# Minibinder replacements against a bacterial antibiotic biosynthesis monooxygenase

Target sequence, a bacterial antibiotic biosynthesis monooxygenase or one domain of it: MIERQWKGTAHLSEADRYVAHLLEETFPQLKKIPGFSKATILRRETPAGVEFQVVTVWESLEAVKKFAGEGYDEAVVPEVVREMMVDYDETVVHYEIVREVHHA

Starting binder sequence, 92 residues: SNNWRNFNPERLYAQLDELRQALVADGSRLADHVASVMAVVAKRGAEGTRRAFRRILRALRTLKKLIDRAPDASEGSKEMMARILARYEALD

Folding the sequences together gives this model.
């Protein structure tokens, strides 16, 4: 299992619009890709605005490549999203999920 | 020339604060966007890297686009933003 993480800081007034964009445009496209598992939107307030961490989980790096291609470490940030952000990462970080512990 | 090492984040911060005050006087909500960019300048300016400079410049480019399109920003504020961006574009 692979965890893919991207970080961007939205202007305070754009934060709800960005969440709507993820739920209405971005995540529906991910759900169509074999090997997509889940998405999590994390947020916190900072002096520069609302910092988001967008976390997606995939069965394998090959599943990630079906979405992002061979340049999967590069962030593709649409113009509409760039205008919502005061700061954001040009790259995406991938981790291998070694273990998850669930409350039983 | 590519003189990003001459970038002075304290000067940019002060220029943005003047722009923010002009936008407050205009009644424009973009004053808050300028304040957000000022917070990025304070944080990233201390890093002293070309990458930090380029992220700040990217934020200035986006801010100029937003101000130019804003019907509630005065021509004076739009001109201030244009001068700020031009100064730091020249360092890239």
């Amino acid at each position: 299992m692979i965890e893919r993480q991207w970080k961007g800081t939205a202007h305070l007034s754009e934060a709800d619009r960005y969440v709507a964009h993820l739920l209405e445009e971005t995540f529906p496209q991910l759900k169509k890709i074999p090997g997509f598992s889940k998405a999590t939107i994390l947020r916190r307030e900072t002096p520069a605005g609302v910092e988001f961490q967008v976390v997606t989980v995939w069965e394998s790096l090959e599943a990630v490549k079906k979405f992002a291609g061979e340049g999967y470490d590069e962030a593709v940030v649409p113009e509409v999203v760039r205008e919502m952000m005061v700061d954001y990462d040009e790259t995406v970080v991938h981790y291998e999920i070694v273990r998850e512990v669930h409350h039983a | 020339s590519n003189n990003w090492r001459n970038f002075n984040p304290e000067r940019l911060y002060a220029q943005l604060d003047e722009l923010r005050q002009a936008l407050v006087a205009d009644g424009s909500r973009l004053a808050d966007h300028v304040a957000s960019v000022m917070a990025v300048v304070a944080k990233r300016g201390a890093e002293g890297t070309r990458r930090a400079f380029r992220r700040i410049l990217r934020a200035l480019r986006t801010l100029k686009k937003l101000i130019d399109r804003a019907p509630d920003a005065s021509e004076g504020s739009k001109e201030m933003m244009a001068r700020i961006l031009a100064r730091y574009e020249a360092l890239d």

The site on the target included helical residues S13, E14, E79, R82 and E83, strand residues V86, D87 and Y88, and loop residues H11, P47, A48, D89 and E90. The starting binder laid helix 2 across H11, P47, A48 and V86, while helix 3 presented basic side chains to the acidic residues between E79 and E90.

All structures and outcomes here were predicted by a model, and none came from an experiment. Each candidate was made from the incumbent, the best design at that point, and compared with it. Replacements always refer to the binder.

## L30M

L to M at position 30, in helix 2, ranked far worse. L30 had no lasting contact with the target, yet the candidate could not be placed reliably. The contacts did not explain this, though the leucine may have supported the binder's own fold.

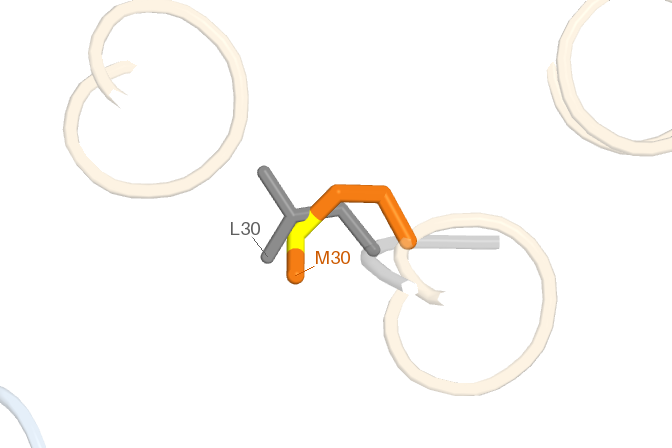
L30M with no target residue near enough to draw; close-ups show old side chains in gray, new ones in orange and target residues in blue. Throughout, dashed lines are the polar contacts of just the one model drawn; the text goes by what most predictions agree on, which may be fewer bonds.

## S36A and A39V

S to A at position 36 with A to V at position 39 underperformed badly in silico. Both helix 2 positions still packed on the target, but A36 lacked the hydroxyl that had hydrogen-bonded to the backbone of target A48. Binder V37 also left target V86, and gains at binder R58 and T62 did not compensate. Either the missing bond or extra bulk against target P47 and A48 could have been responsible.

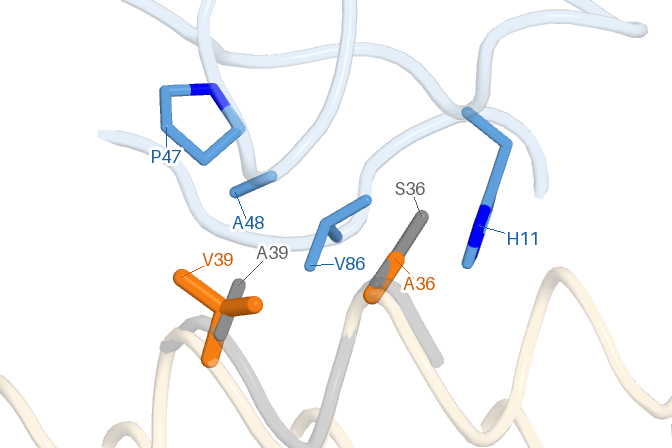
S36A and A39V with target H11, P47, A48 and V86.

## V37F

V to F at position 37 was predicted to impair binding severely. The helix 2 valine had rested on target V86, and with phenylalanine no dependable complex emerged. Both side chains are hydrophobic, so the ring was probably too large for the space.

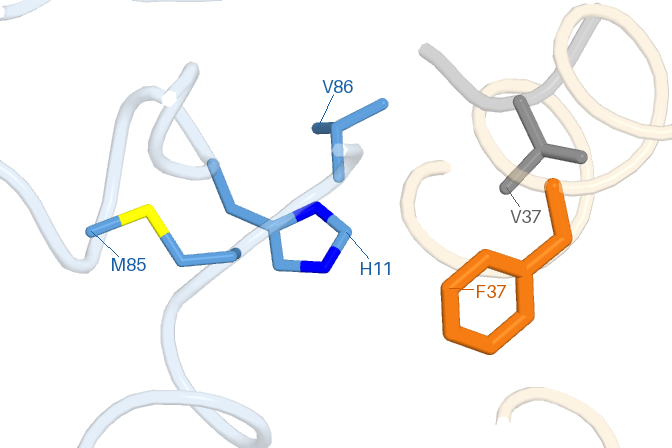
V37F with target H11, M85 and V86.

## H33Y and A52G

H to Y at position 33 with A to G at position 52 outperformed the incumbent in silico, and both were carried forward. In helix 2, H33 had packed on target H11 and hydrogen-bonded to S13. Y33 stayed on H11 but reached E14, packing against it and forming a hydrogen bond, a natural role for a hydroxyl near a carboxylate.

Position 52, in helix 3, made no steady target contact either way. Binder L66 gained packing on target E83, while binder R55 lost its bond to the backbone of target Y88. The tyrosine was the likelier contributor, but the replacements were not separated.

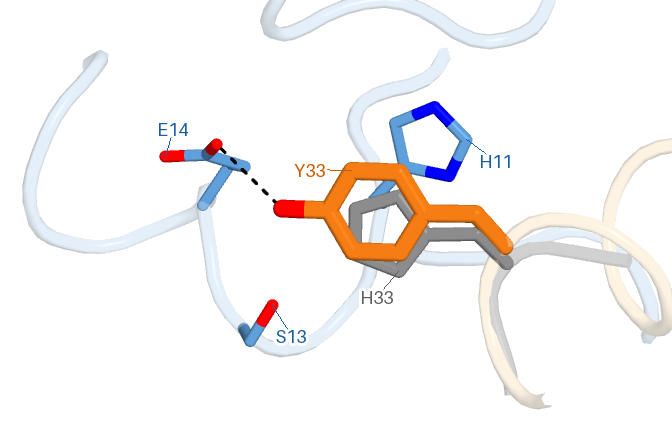
H33Y with target H11, S13 and E14.

## K43P, R44L and R55E

K to P at position 43, R to L at position 44 and R to E at position 55 ranked much worse, with no reliable pose. R44 in helix 2 had formed a salt bridge with target D87, and R55 in helix 3 with D87, D89 and E90. Leucine removed a positive charge, and glutamate brought a negative one toward that acidic patch. K43 had no steady target contact, but proline may have distorted helix 2.

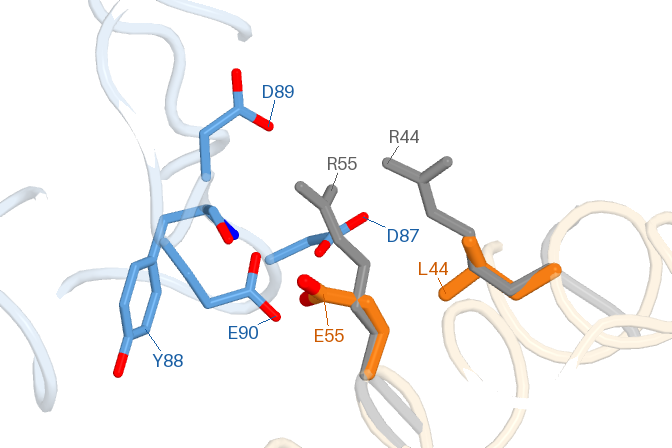
R55E and R44L, overlaid on the earlier pose, with target D87, Y88, D89 and E90.

## V40F, R44W and R69Q

V to F at position 40, R to W at position 44 and R to Q at position 69 were far inferior by the score, and the binder's placement became uncertain. V40 had packed on target V86 and D87, so the aromatic pair may have crowded helix 2 against the strand. Neither tryptophan nor glutamine could replace the salt bridges from R44 to target D87 and from R69, in helix 3, to target E83.

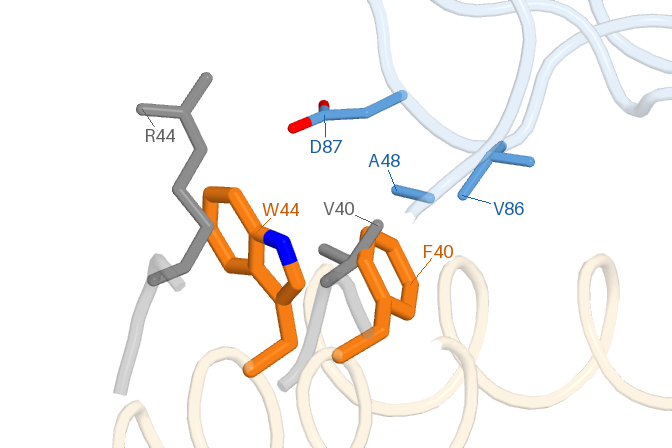
V40F and R44W with target A48, V86 and D87.

## Y33F

Y to F at position 33 was expected to hurt binding. F33 still packed on target H11, added a backbone hydrogen bond to it and touched V86, but lost hold of E14. Binder V37 and L66 also lost their packing. Since only a hydroxyl had been removed, the result suggested that the bond to target E14 helped seat the ring.

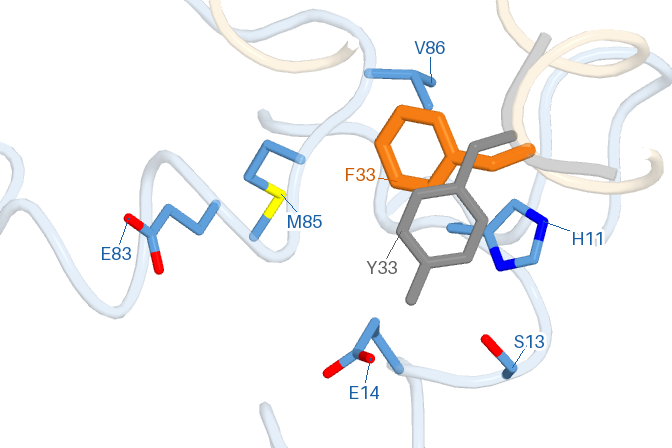
Y33F with target H11, S13, E14 and V86.

## R58S, A59F and L66I

R to S at position 58, A to F at position 59 and L to I at position 66, all in helix 3, underperformed heavily in silico and yielded no trustworthy pose. R58 had formed salt bridges with target D87 and E90, packed on Y88 and hydrogen-bonded to its backbone. Serine was too short and uncharged to do the same. A59 had only grazed target V86 and L66 had packed on E83, so their changed shapes may have added to the cost.

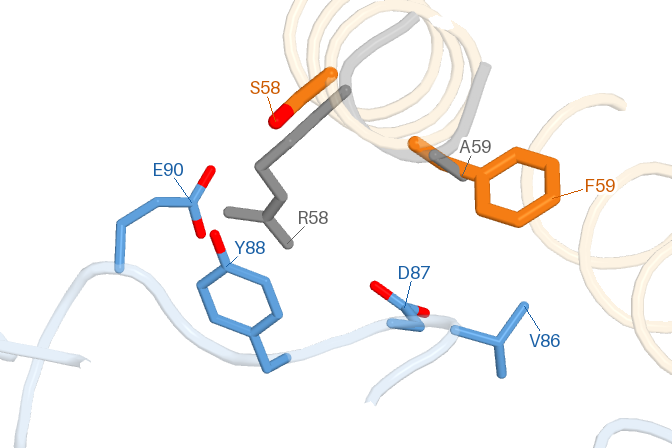
R58S and A59F, overlaid on the earlier pose, with target V86, D87, Y88 and E90.

## P71D

P to D at position 71 ranked better, and the candidate became the incumbent. Neither residue at this loop position held a contact with the target, although binder R55 recovered its hydrogen bond to the backbone of target Y88. Any benefit was presumably indirect, perhaps through the loop following helix 3.

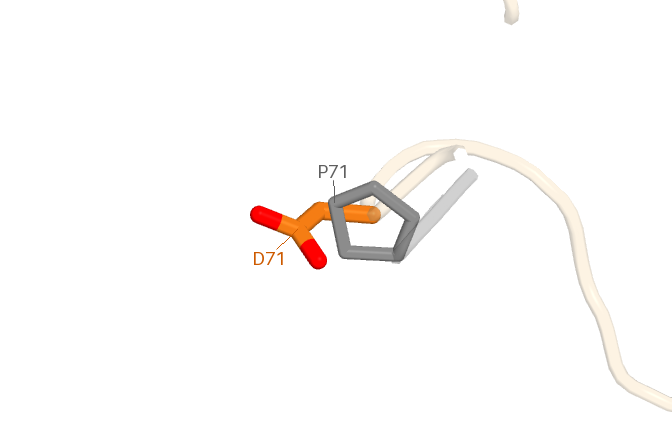
P71D with no target residue near enough to draw.

## R55Q and R58Q

R to Q at positions 55 and 58 was predicted to impair binding greatly, leaving the pose unresolved. These helix 3 arginines had together engaged target D87, D89, E90 and the Y88 backbone. Glutamine can donate hydrogen bonds but is shorter and neutral, which suggested that polarity alone was insufficient here.

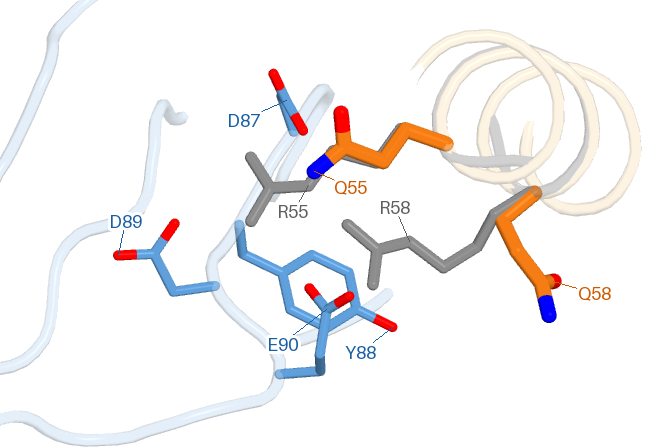
R55Q and R58Q, overlaid on the earlier pose, with target D87, Y88, D89 and E90.

## A39S and R55A

A to S at position 39 with R to A at position 55 was inferior by the score. S39 traded packing on target P47 for a hydrogen bond to its backbone and stayed against A48. A55 merely brushed target D87, giving up the arginine's salt bridges and its bond to Y88, while binder R58 gained packing on target E90. The lost charge was the likelier cause, although the complex still held a pose.

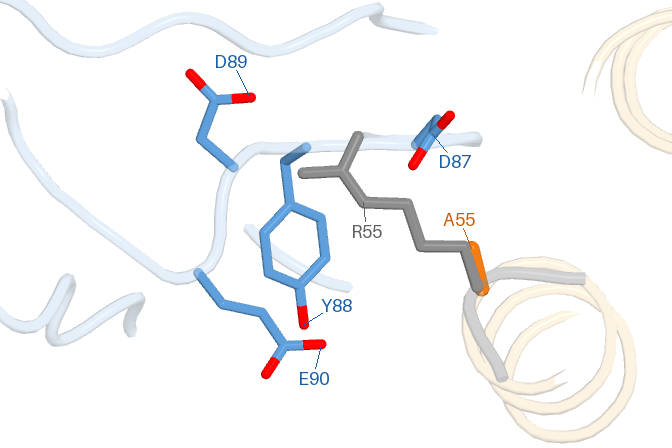
R55A with target D87, Y88, D89 and E90.

## N6L, E10A and R51D

N to L at position 6, E to A at position 10 and R to D at position 51 were superior by the score, and all joined the incumbent. The positions lay in a loop, helix 1 and helix 3 respectively, and none had a steady target contact before or after. Binder R55 even lost its salt bridge to target E90, so the contacts left the gain unexplained.

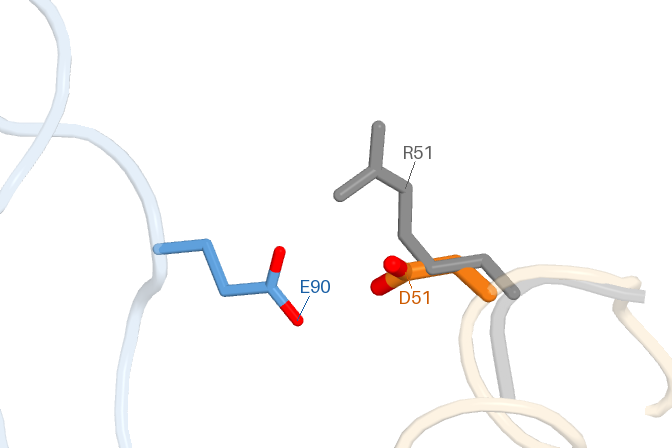
R51D with target E90.

## R58P, K65E and R69L

R to P at position 58, K to E at position 65 and R to L at position 69 were expected to hurt binding severely. No credible pose remained. Helix 3 gave up the R58 network along with the salt bridges from K65 to target E79 and from R69 to target E83. Proline may also have bent the helix, and E65 would probably have repelled target E79.

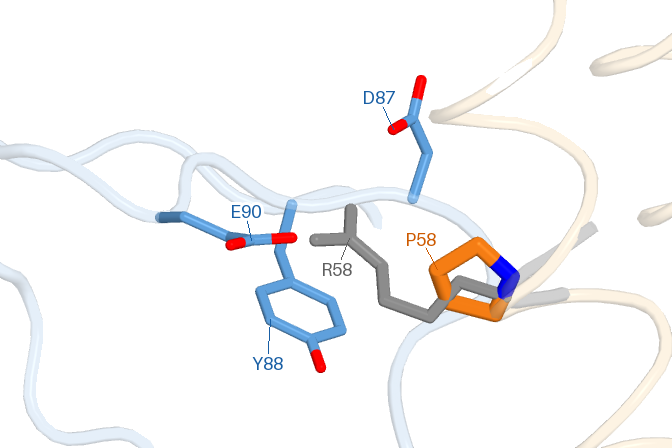
R58P, overlaid on the earlier pose, with target D87, Y88 and E90.

## R58K and T62E

R to K at position 58 with T to E at position 62 ranked far below the incumbent and could not be placed with confidence. Lysine kept the charge but lacked the broad guanidinium group suited to bonding with target D87, Y88 and E90 at once. T62, also in helix 3, had lightly touched target R82 and E83, and glutamate could have repelled the latter. Either replacement might account for the result.

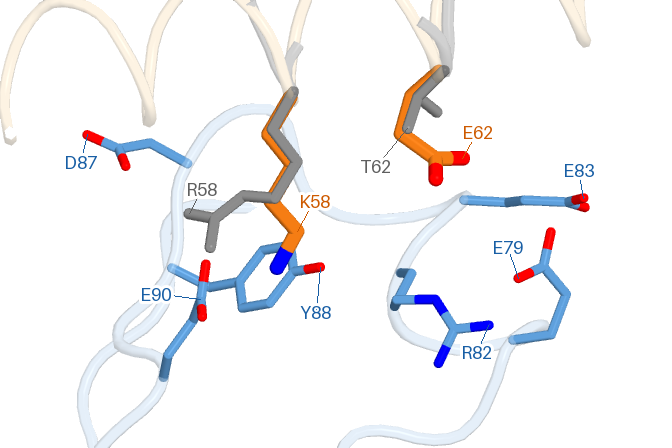
R58K and T62E, overlaid on the earlier pose, with target R82, E83, D87, Y88 and E90.

## V40A and R44W

V to A at position 40 with R to W at position 44 underperformed by a wide margin in silico, with no settled pose. Alanine offered less surface to target V86 and D87, and tryptophan could not form the D87 salt bridge. R44W had now fared poorly beside both a large and a small residue 40, which cast suspicion on it without isolating it.

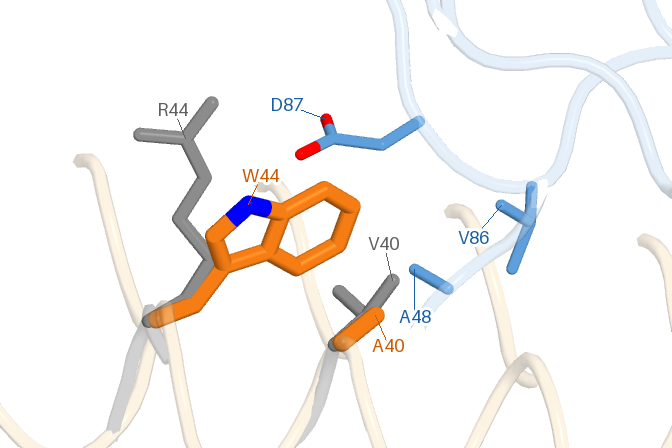
V40A and R44W, overlaid on the earlier pose, with target A48, V86 and D87.

## V40Y

V to Y at position 40 was much inferior by the score. Y40 kept the packing on target V86 and D87, reached A48 and hydrogen-bonded to D87, and binder R69 gained a salt bridge to target E79. However, binder S36 and V37 came off target V86, and binder R44 lost D87. The ring apparently won its contacts by displacing its helix 2 neighbors.

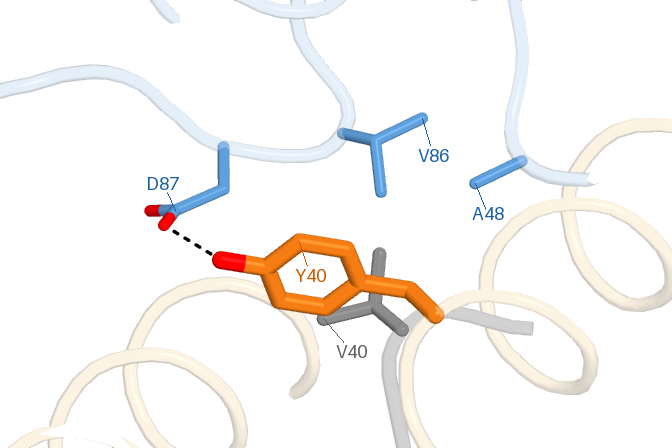
V40Y with target A48, V86 and D87.

## T62Y and K65R

T to Y at position 62 with K to R at position 65 was predicted to impair binding sharply. R65 preserved the salt bridge to target E79, whereas Y62 lost the threonine's light touch on R82 and E83. Over in helix 2, Y33 let go of target E14 and V37 of V86, suggesting that the added bulk in helix 3 had shifted the binder.

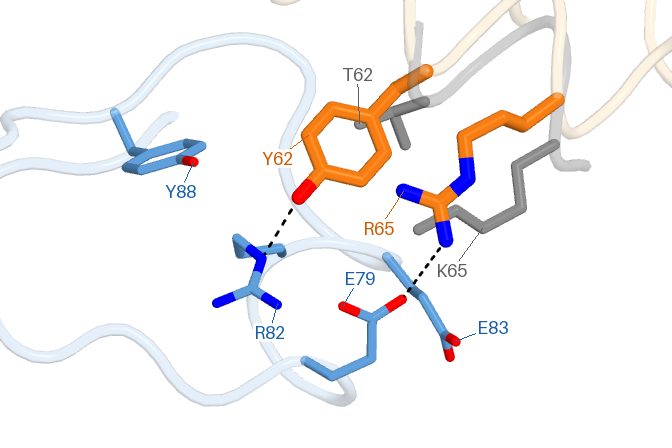
T62Y and K65R with target E79, R82, E83 and Y88.

## A39S, R44M and R58S

A to S at position 39, R to M at position 44 and R to S at position 58 ranked much worse and gave no convincing complex. Both arginines had paired with target D87, and R58 had also held Y88 and E90. Removing them probably mattered more than the change beside target P47 and A48, since an earlier S39 candidate had kept a pose.

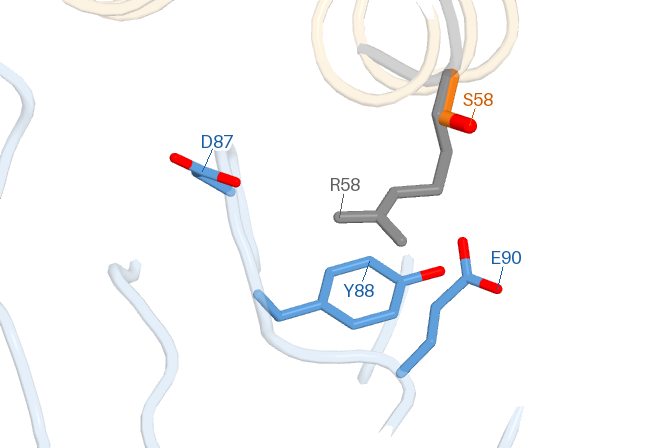
R58S, overlaid on the earlier pose, with target D87, Y88 and E90.

## R44K and R69Y

R to K at position 44 with R to Y at position 69 was expected to hurt binding considerably. Despite its charge, the shorter K44 only skimmed target D87, and binder V40 lost its packing there too. Y69 had no lasting target contact in place of the E83 salt bridge. The cost could not be divided between the two.

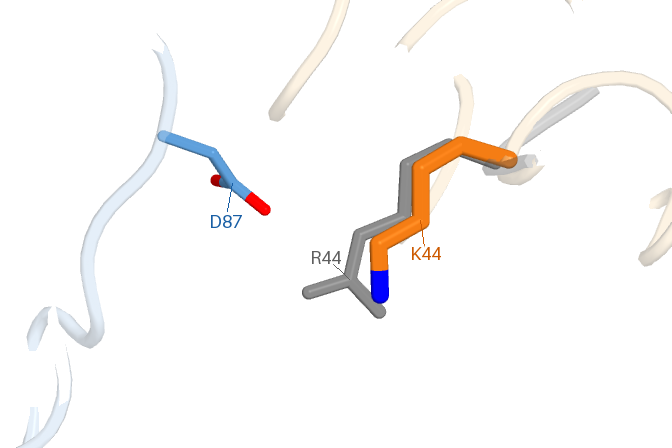
R44K with target D87.

## The final design and what the target wants

The best design overall carried N6L, E10A, H33Y, R51D, A52G and P71D. It ranked far better than the start and had a confidently predicted interface, in which Y33 hydrogen-bonded to both S13 and E14 of the target.

Final binder sequence: SNNWRLFNPARLYAQLDELRQALVADGSRLADYVASVMAVVAKRGAEGTRDGFRRILRALRTLKKLIDRADDASEGSKEMMARILARYEALD

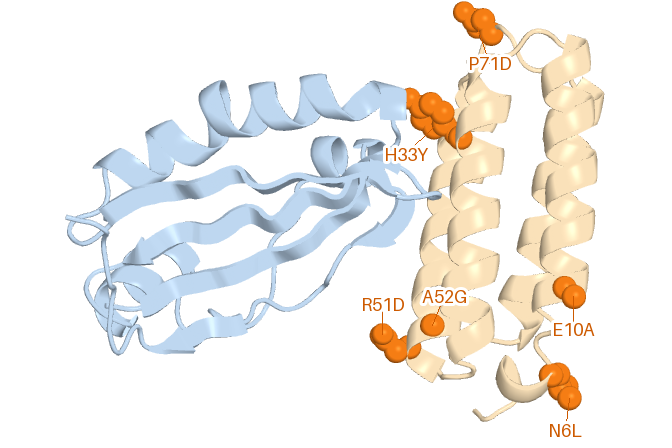
The final complex, with the target in pale blue, the binder in pale orange and side chains differing from the start as orange spheres.

On helix 2, the predictions favored tyrosine at position 33, with its ring on target H11 and its hydroxyl toward E14. They favored compact residues along the rest of that face: S36 bonded to the backbone of target A48, A39 against P47 and A48, and V37 and V40 on V86.

For the target's acidic stretch, they favored long, positively charged side chains. Binder R44, R55 and R58 converged on target D87, with the latter two also holding the Y88 backbone and reaching D89 and E90 respectively. Binder K65 paired with target E79, while R69 and L66 met E83. These residues were only replaced in combinations, so their individual importance remained uncertain.

The predictions argued against aromatic bulk at positions 37 and 40, methionine at position 30 and loss of the hydroxyl at position 33. They also disfavored every candidate that replaced an interface arginine, even with lysine. Apart from position 33, the retained replacements all lay at positions without steady target contact, leaving the close packing and salt bridges of the starting design in place.